# Changing an antibody Fv against a fungal inhibitor I9 domain

The target is an inhibitor I9 domain-containing protein from Conidiobolus coronatus.

Target sequence: MESHGLYIITLKEKKDIQLLEDIKSKVLDSVKNLGGNIVENDHNITAAEAEINNVLFVNLPHDDYDKLLDNPHVETVAPLVVV

Starting Fv, with heavy and light chains each numbered sequentially: VH: QVQLQQSDAELVKPGASVKISCKASGYNFLLYQYHWAKQKPEQGLEWIGYIFPMAGRTKYNEKFKGKATLTADKSSSTAYMQLNSLTSEDSAVYFCKRNTIEHWGQGTTLTVSS VL: DIQMTQSPASLSVSVGETVTITCRASENIGERLAWYQQKQGKSPQLLVYAADFLEDGVPSRFSGSGSGTQYSLKINSLQSEDFGSYYCQHITSNQSTFGGGTRLEIK

Co-folded model of the target and the binder:
Amino acid sequence: MESHGLYIITLKEKKDIQLLEDIKSKVLDSVKNLGGNIVENDHNITAAEAEINNVLFVNLPHDDYDKLLDNPHVETVAPLVVV
Amino acid sequence: QVQLQQSDAELVKPGASVKISCKASGYNFLLYQYHWAKQKPEQGLEWIGYIFPMAGRTKYNEKFKGKATLTADKSSSTAYMQLNSLTSEDSAVYFCKRNTIEHWGQGTTLTVSS
Amino acid sequence: DIQMTQSPASLSVSVGETVTITCRASENIGERLAWYQQKQGKSPQLLVYAADFLEDGVPSRFSGSGSGTQYSLKINSLQSEDFGSYYCQHITSNQSTFGGGTRLEIK
């Protein structure tokens, strides 16, 4: 079993594109601090999902992924592929 | 419509236990943490702990370890807090709260009286 | 444990005045701070999250600021409906701490 999985992150800010870029940068710092990274291309991510402005797709450790909720800009974090 | 409905006020005797419920509706229960706080009359708020149903993870304020137990029922979208060995110091209003998009339950008043 | 020191404990002020409430954290909390308003007999309501983001539906006379260990809630041109109690809160996956609260009363 892999230690990391693919997760979808939804952000609280949904509409302001310029603000979203700043928020995504802060959230990616949180992801990196948890030992994860951004995932830009994966066969489990549809083209429609990739176009959603207020989401990120990331690799995160299964044991600690919910610590991402400590970032106040994050609304939800969930596994993209249910095991 | 997002709602967190807490169970009714309780009047109990010292030494008893009580289980307060917090039923979620209008959204996916599993996506959020459920935090609990205590507020005595004329006093501030104390954080008790949280449960994250998706991961099955709980965390507690050290002050409340042994006093409070947090559980959740995924099938009924309900978070629970059990308080044990009740004393008059446990008399308070107890709130549940959804995090990270904040929504508070209405509060449950617990009165511990002999 | 992170301690949150909120001041003042109470204020008596008039409608139209400007108020600043402060919270000091015992260590850097990285803007993981929320502000709440609580009316007597009611649940707290979120005003500000992430130190300076205003919750939807909250009047623009409310604003949050701060970083590191120092945070403030400012209320410009107080209205009669703004009287009540205010709390800051720091929260993480391991712990949460409320400030001691500020009771805002009409003069």
């Amino acid at each position: 079993m892999e230690s990391h999985g693919l997760y979808i992150i939804t952000l609280k800010e949904k509409k302001d594109i310029q603000l979203l870029e700043d928020i995504k940068s802060k959230v990616l710092d949180s992801v990196k601090n948890l030992g994860g990274n951004i995932v830009e291309n994966d066969h489990n991510i549809t083209a429609a999902e990739a176009e959603i402005n207020n989401v990120l797709f990331v690799n995160l450790p299964h044991d600690d992924y919910d610590k991402l909720l400590d970032n106040p800009h994050v609304e939800t974090v969930a596994p993209l592929v249910v095991v | 419509q997002v709602q967190l409905q807490q169970s009714d006020a309780e009047l109990v005797k010292p030494g008893a236990s009580v289980k307060i419920s917090c039923k979620a509706s209008g959204y996916n229960f599993l996506l959020y943490q459920y935090h609990w706080a205590k507020q005595k009359p004329e006093q501030g708020l104390e954080w008790i702990g949280y449960i994250f149903p998706m991961a099955g993870r709980t965390k507690y304020n050290e002050k409340f370890k042994g006093k409070a137990t947090l559980t959740a029922d995924k099938s009924s979208s309900t978070a629970y807090m059990q308080l044990n060995s009740l004393t008059s110091e446990d008399s308070a209003v107890y709130f549940c709260k959804r995090n990270t998009i904040e929504h508070w339950g209405q509060g449950t008043t617990l009165t511990v009286s002999s | 444990d992170i301690q949150m020191t909120q001041s003042p404990a109470s204020l008596s002020v008039s409608v139209g005045e400007t108020v600043t409430i402060t919270c000091r954290a015992s260590e850097n909390i990285g803007e993981r701070l929320a502000w709440y308003q609580q009316k007597q007999g009611k649940s707290p309501q979120l005003l500000v999250y992430a130190a300076d983001f205003l919750e939807d539906g909250v009047p623009s006379r409310f604003s949050g600021s701060g970083s590191g260990t120092q945070y403030s809630l400012k209320i410009n041109s107080l209205q009669s409906e703004d009287f009540g109690s205010y709390y800051c809160q720091h929260i993480t996956s391991n712990q949460s701490t409320f400030g001691g609260g500020t009771r805002l009363e009409i003069k």

All structures and outcomes here are computational predictions, untested by experiment.

## 1. Heavy p.Arg57Lys

Heavy Arg57, in CDR-H2, lies against the target's Asp66, forms a salt bridge with it and hydrogen-bonds to the backbone of target Asp63. With lysine in its place, computed binding goes up, and this variant becomes the best design so far.

Lysine keeps the same contacts, so they do not explain the gain. Both side chains offer a positive charge on a long, flexible stem, which suits this acidic patch.

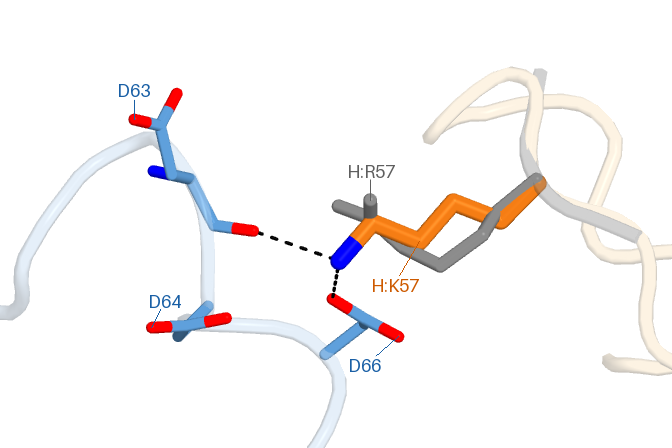
Heavy p.Arg57Lys near target Asp63, Asp64 and Asp66, with the old side chain gray, the new one orange and the target's residues blue. Throughout, dashed lines are the polar contacts of just the one model drawn; only those that persist from model to model count as bonds in the text.

## 2. Heavy p.Thr100Leu

In CDR-H3, heavy Thr100 hydrogen-bonds to the backbone of target Val74 and Glu75, and through its own backbone to target Lys12. The leucine variant is a much poorer predicted binder and is dropped.

Leucine only grazes target Leu69 and Asp70. Heavy Ile101 also leaves target Lys12, and light Arg32 no longer rests against target Asp70. A larger side chain without a hydroxyl probably fits poorly here and displaces the loop.

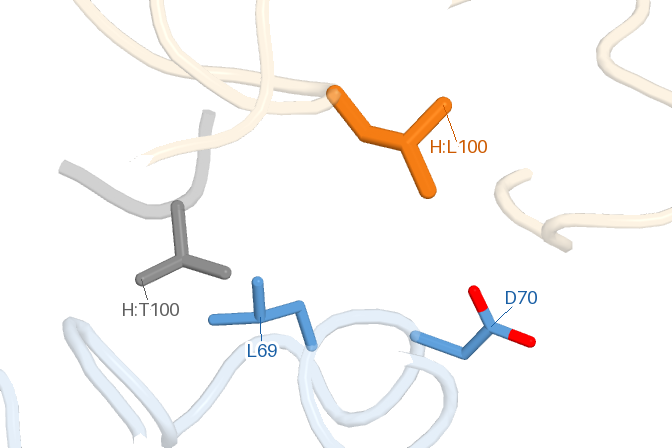
Heavy p.Thr100Leu with target Leu69 and Asp70, the old binder overlaid on the new pose.

## 3. Heavy p.Met54Phe

Heavy Met54, in CDR-H2, nestles against the target's Tyr65, Ala78 and Pro79, between a helix and a strand. Phenylalanine makes the Fv far less likely to bind, by the model, so methionine stays.

The variant cannot be placed reliably on the target. Both residues are hydrophobic, which points to shape: methionine can bend into a space that may exclude a rigid ring.

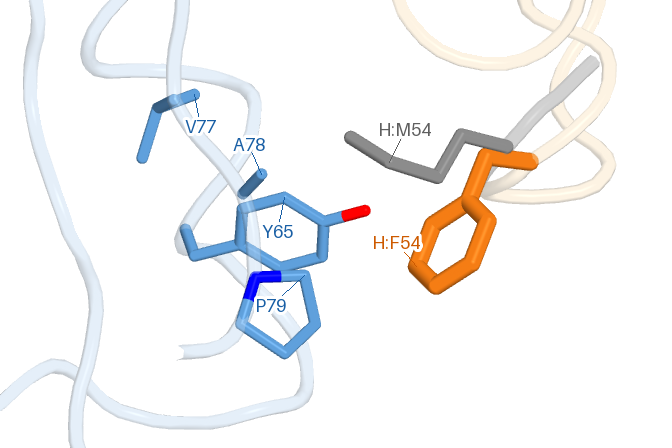
Heavy p.Met54Phe beside target Tyr65, Val77, Ala78 and Pro79.

## 4. Heavy p.Tyr32Gly

Heavy Tyr32, in CDR-H1, hydrogen-bonds to Glu75 and leans on Thr76, both on a target strand. The modelled interaction gets much weaker with glycine, and the change is discarded.

Glycine makes no consistent contact. Farther away, heavy Met54 loses target Tyr65, light Arg32 loses its hydrogen bond to the target's Asp70 backbone, and light Phe53 loses target Ile23. The spread of these losses suggests that the tyrosine helps seat the whole Fv.

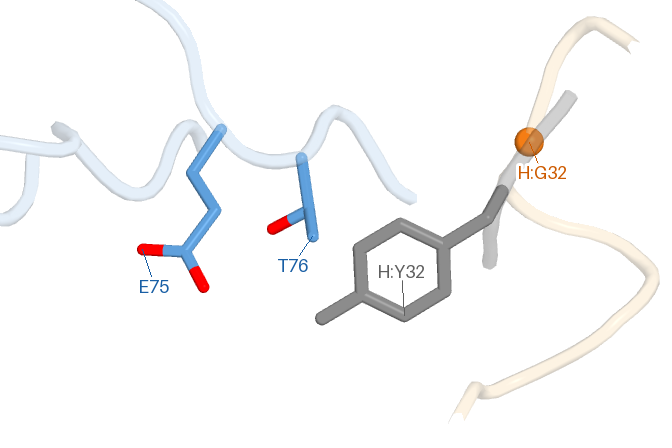
Heavy p.Tyr32Gly facing target Glu75 and Thr76.

## 5. Heavy p.Ala55Ile and light p.Glu31His

Heavy Ala55, in CDR-H2, sits against target Tyr65, while light Glu31, in CDR-L1, just brushes target Pro72. Together the changes are expected to reduce affinity sharply, and neither is kept.

No dependable binding pose emerges. Branched isoleucine may crowd the target's Tyr65, but the histidine also removes a negative charge, and this variant cannot separate the two effects.

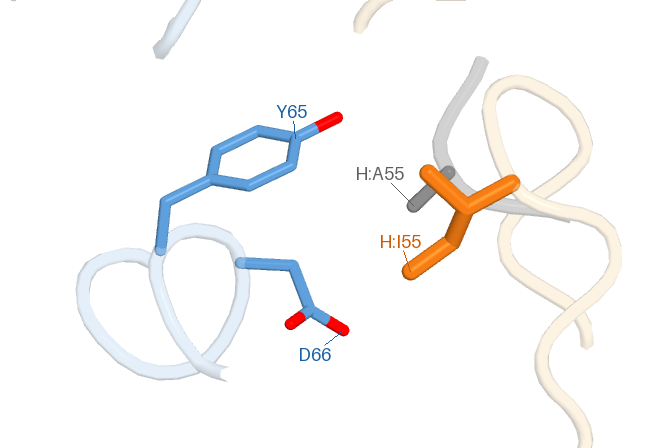
Heavy p.Ala55Ile next to target Tyr65 and Asp66.

## 6. Heavy p.Leu31Thr

Heavy Leu31, in CDR-H1, rests on target Thr76. Computed binding goes down with threonine, so leucine remains.

Threonine still reaches target Thr76, and salt bridges appear from heavy Arg98 to target Glu75 and from heavy Glu102 to target Lys12. Light Ala50 also meets target His73. However, heavy Ile101 loses target Glu75, and light Arg32 loses its backbone partner at target Asp70. The smaller, more polar residue may cover the strand less well, and new salt bridges evidently do not guarantee a better prediction.

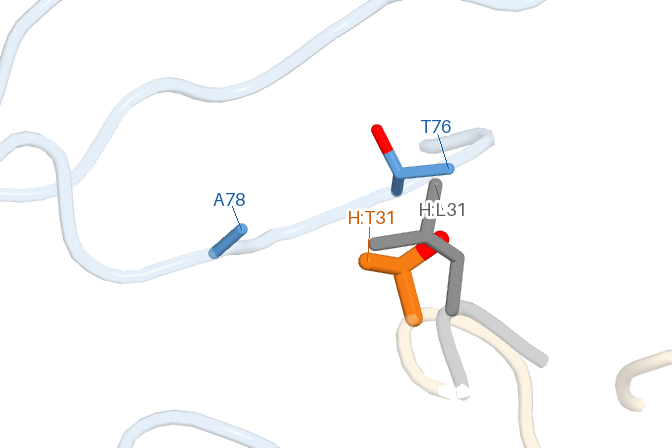
Heavy p.Leu31Thr near target Thr76 and Ala78.

## 7. Heavy p.Phe52His

The ring of heavy Phe52, in CDR-H2, lies against Asp66 and Leu69 on a target helix. Histidine leaves predicted binding essentially unchanged, and the best design so far keeps phenylalanine.

Histidine makes only glancing contact with target Tyr65, Asp66 and Leu69, while heavy Ala55 comes against target Asp66. The position seems to tolerate a smaller, more polar ring, perhaps because its neighbor compensates.

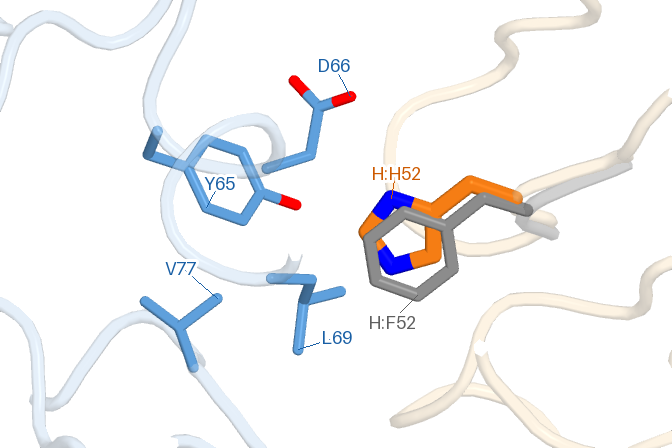
Heavy p.Phe52His among target Tyr65, Asp66, Leu69 and Val77.

## 8. Light p.Phe53Arg

Light Phe53, in CDR-L2, covers target Leu19 and Ile23, on another helix, and the loop residue His73. Arginine gives a far poorer predicted binder and is not carried forward.

The model finds no convincing placement for this Fv. Replacing the ring with a charged group probably leaves a largely hydrophobic patch without a suitable partner.

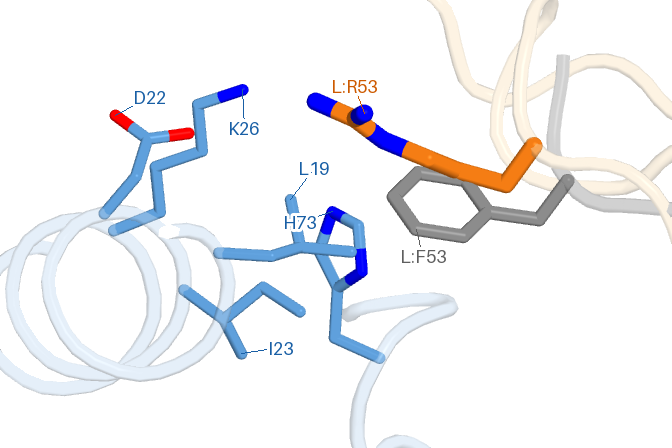
Light p.Phe53Arg with target Leu19, Asp22, Ile23, Lys26 and His73.

## 9. Heavy p.Leu31Ala

This change shortens heavy Leu31, which contacts target Thr76, to a methyl group. Computed binding falls steeply, and leucine is retained.

The pose becomes uncertain. Taken with the milder loss for threonine, this suggests that the position needs enough nonpolar bulk to cover the strand.

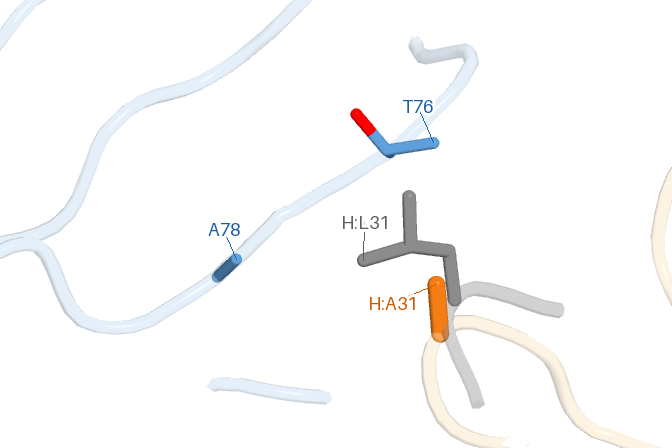
Heavy p.Leu31Ala near target Thr76 and Ala78, the variant overlaid on the earlier design's pose.

## 10. Heavy p.Lys57Asn

Heavy Lys57 holds target Asp66 through close contact and a salt bridge, and hydrogen-bonds to the backbone of target Asp63. By the model, the asparagine variant is much less likely to bind, so lysine stays.

There is no trustworthy pose to inspect. Asparagine can donate hydrogen bonds but is short and neutral, so the charge and reach shared by arginine and lysine probably matter.

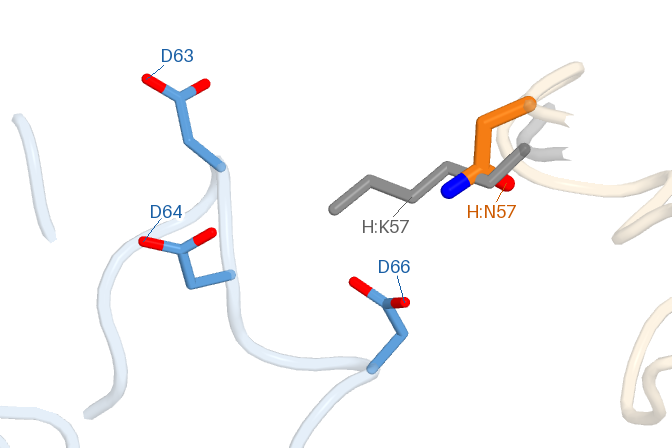
Heavy p.Lys57Asn near target Asp63, Asp64 and Asp66, the variant overlaid on the earlier design's pose.

## 11. Heavy p.Leu31Ala and heavy p.Tyr32Phe

Both original residues touch target Thr76, and heavy Tyr32 also hydrogen-bonds to target Glu75. The modelled interaction becomes far weaker, and the pair is rejected.

Both replacements still contact target Thr76. Phenylalanine lies against target Glu75 but has no hydroxyl to bond with it. Heavy Lys57 loses its hydrogen bond to target Asp63, and light Arg32 leaves target Asp70. Because the alanine alone already causes a large predicted loss, the hydroxyl's worth remains unknown.

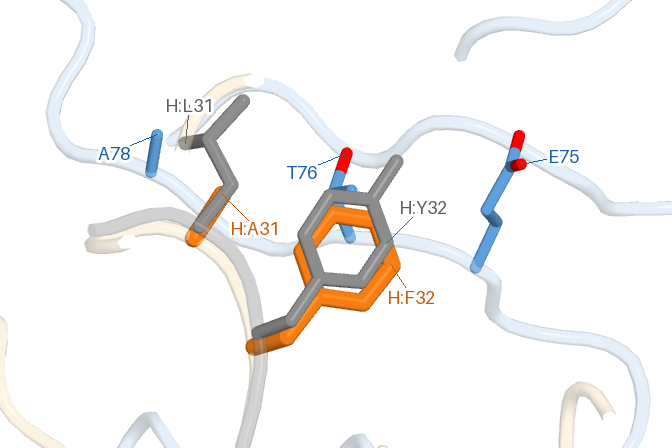
Heavy p.Leu31Ala and p.Tyr32Phe beside target Glu75, Thr76 and Ala78.

## 12. Light p.Thr92Glu

Light Thr92, in CDR-L3, makes only faint contact with target Asp70. Glutamate is expected to enhance affinity, and this variant becomes the best design so far.

The new carboxylate sits near that of target Asp70, normally an unfavorable pairing, so local chemistry does not explain the gain. Elsewhere, heavy Glu102 forms a salt bridge with target Lys12, light Ala50 meets target His73, and light Asn94 hydrogen-bonds to the target's Asp66 backbone. Light Arg32 and Ser93 each lose a hydrogen bond to target Asp70, and heavy Ile101 leaves target Glu75. Any benefit may come indirectly from this rearrangement.

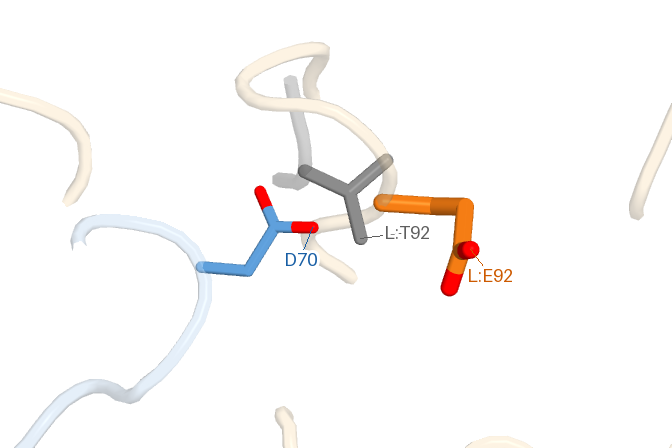
Light p.Thr92Glu beside target Asp70.

## 13. Heavy p.Ala55Leu

In the best design so far, heavy Ala55 only skims target Tyr65. With leucine, computed binding drops greatly, so alanine stays.

Leucine settles against target Tyr65, heavy Gln33 and Tyr50 hydrogen-bond to target Asp66, and heavy Lys57 gains a salt bridge with target Asp64. Meanwhile, heavy Met54 loses target Tyr65, heavy Phe52 loses target Leu69, and heavy Tyr32 no longer lies against target Glu75. The added bulk probably pushes its neighbors out of place, which would also fit the earlier variant containing isoleucine here.

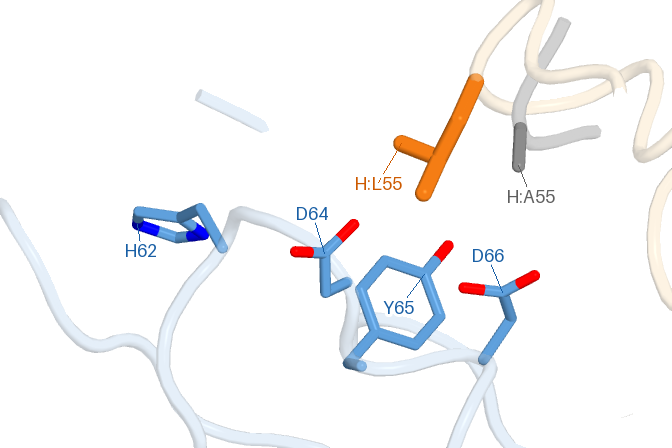
Heavy p.Ala55Leu near target His62, Asp64, Tyr65 and Asp66.

## 14. Heavy p.Gln33Arg and light p.Phe53Tyr

Heavy Gln33, in CDR-H1, rests against target Leu69, and light Phe53 now contacts target Ile23 and His73. The double variant is a better predicted binder and takes over as the best design so far.

Arginine keeps the contact with target Leu69, adds salt bridges to target Asp66 and Asp70, and hydrogen-bonds to the Asp66 backbone. Tyrosine covers target Leu19, Ile23 and His73 while hydrogen-bonding to target Asp22 and Lys26. Among smaller shifts, heavy Ile101 meets target Pro72, and light Asn94 loses its hydrogen bonds to target Asp66 and Asp70. Each change appears to add polar partners while preserving nonpolar contact, but neither is tested alone, so the credit cannot be divided.

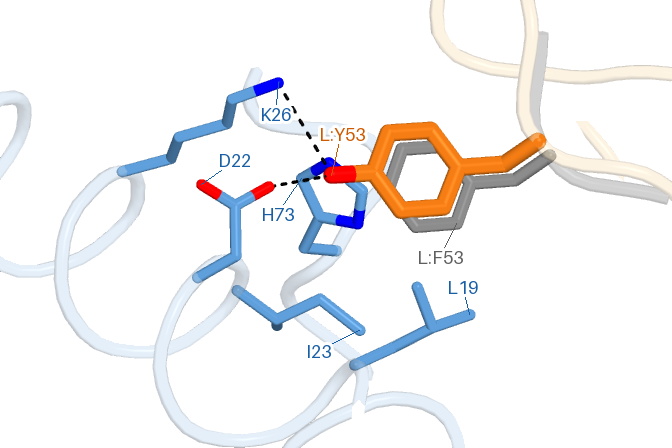
Light p.Phe53Tyr with target Leu19, Asp22, Ile23, Lys26 and His73.

## 15. Heavy p.Thr100Ser and light p.Glu92Thr

By now heavy Thr100 only grazes target Leu69, and light Glu92 only grazes target Asp70. The modelled interaction stays about as strong, and neither change is adopted.

Serine lightly touches target Leu69 and Pro72, and the restored threonine remains at the fringe of target Asp70. Unlike leucine, serine stays small and polar. Light Glu92 appears dispensable in this setting, although opposing effects of the two changes could cancel.

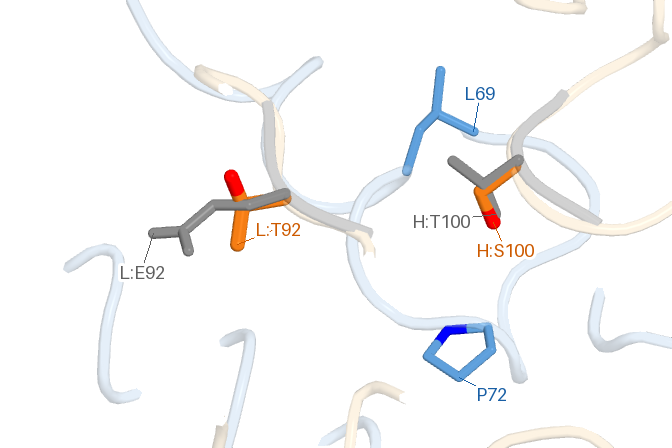
Heavy p.Thr100Ser and light p.Glu92Thr, with target Leu69 and Pro72.

## The overall best design and what the target wants

Variant 14 is the overall best, carrying heavy p.Gln33Arg and p.Arg57Lys with light p.Phe53Tyr and p.Thr92Glu. It is a far better predicted binder than the starting Fv, and its interface is modelled with confidence.

Final sequence: VH: QVQLQQSDAELVKPGASVKISCKASGYNFLLYRYHWAKQKPEQGLEWIGYIFPMAGKTKYNEKFKGKATLTADKSSSTAYMQLNSLTSEDSAVYFCKRNTIEHWGQGTTLTVSS VL: DIQMTQSPASLSVSVGETVTITCRASENIGERLAWYQQKQGKSPQLLVYAADYLEDGVPSRFSGSGSGTQYSLKINSLQSEDFGSYYCQHIESNQSTFGGGTRLEIK

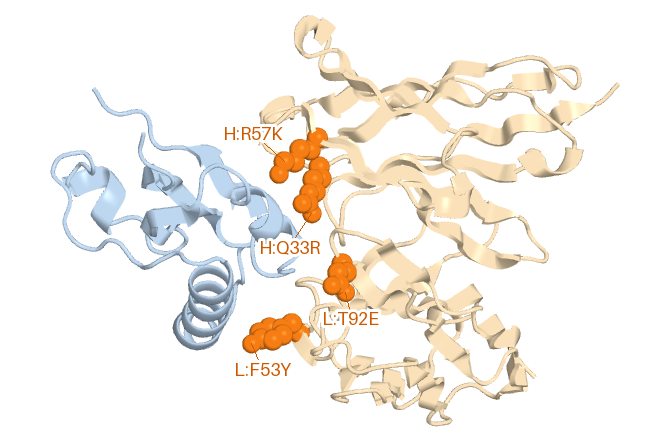
The final complex, with the target pale blue, the binder pale orange and side chains that differ from the start shown as orange spheres.

The predictions favor long, positive side chains facing the target's Asp63, Asp66 and Asp70: lysine at heavy 57 and, on the evidence of a paired change, arginine at heavy 33. The target's Leu19, Ile23 and His73 suit an aromatic ring at light 53, where tyrosine also reaches target Asp22 and Lys26.

Along the target strand, they favor leucine at heavy 31 against Thr76, tyrosine at heavy 32 against Glu75, and flexible methionine at heavy 54 against Ala78, Pro79 and the nearby Tyr65. Heavy 52 accepts either ring tried, and heavy 100 appears to suit a small polar residue. The final model also pairs heavy Arg98 with target Glu75, heavy Glu102 and light Glu55 with target Lys12, and light Asp56 with target Lys14, though no variant changes these residues.

The predictions argue against shrinking heavy 31 or 32, a rigid ring at heavy 54, extra hydrophobic bulk at heavy 55 or 100, a short neutral residue at heavy 57, and arginine at light 53.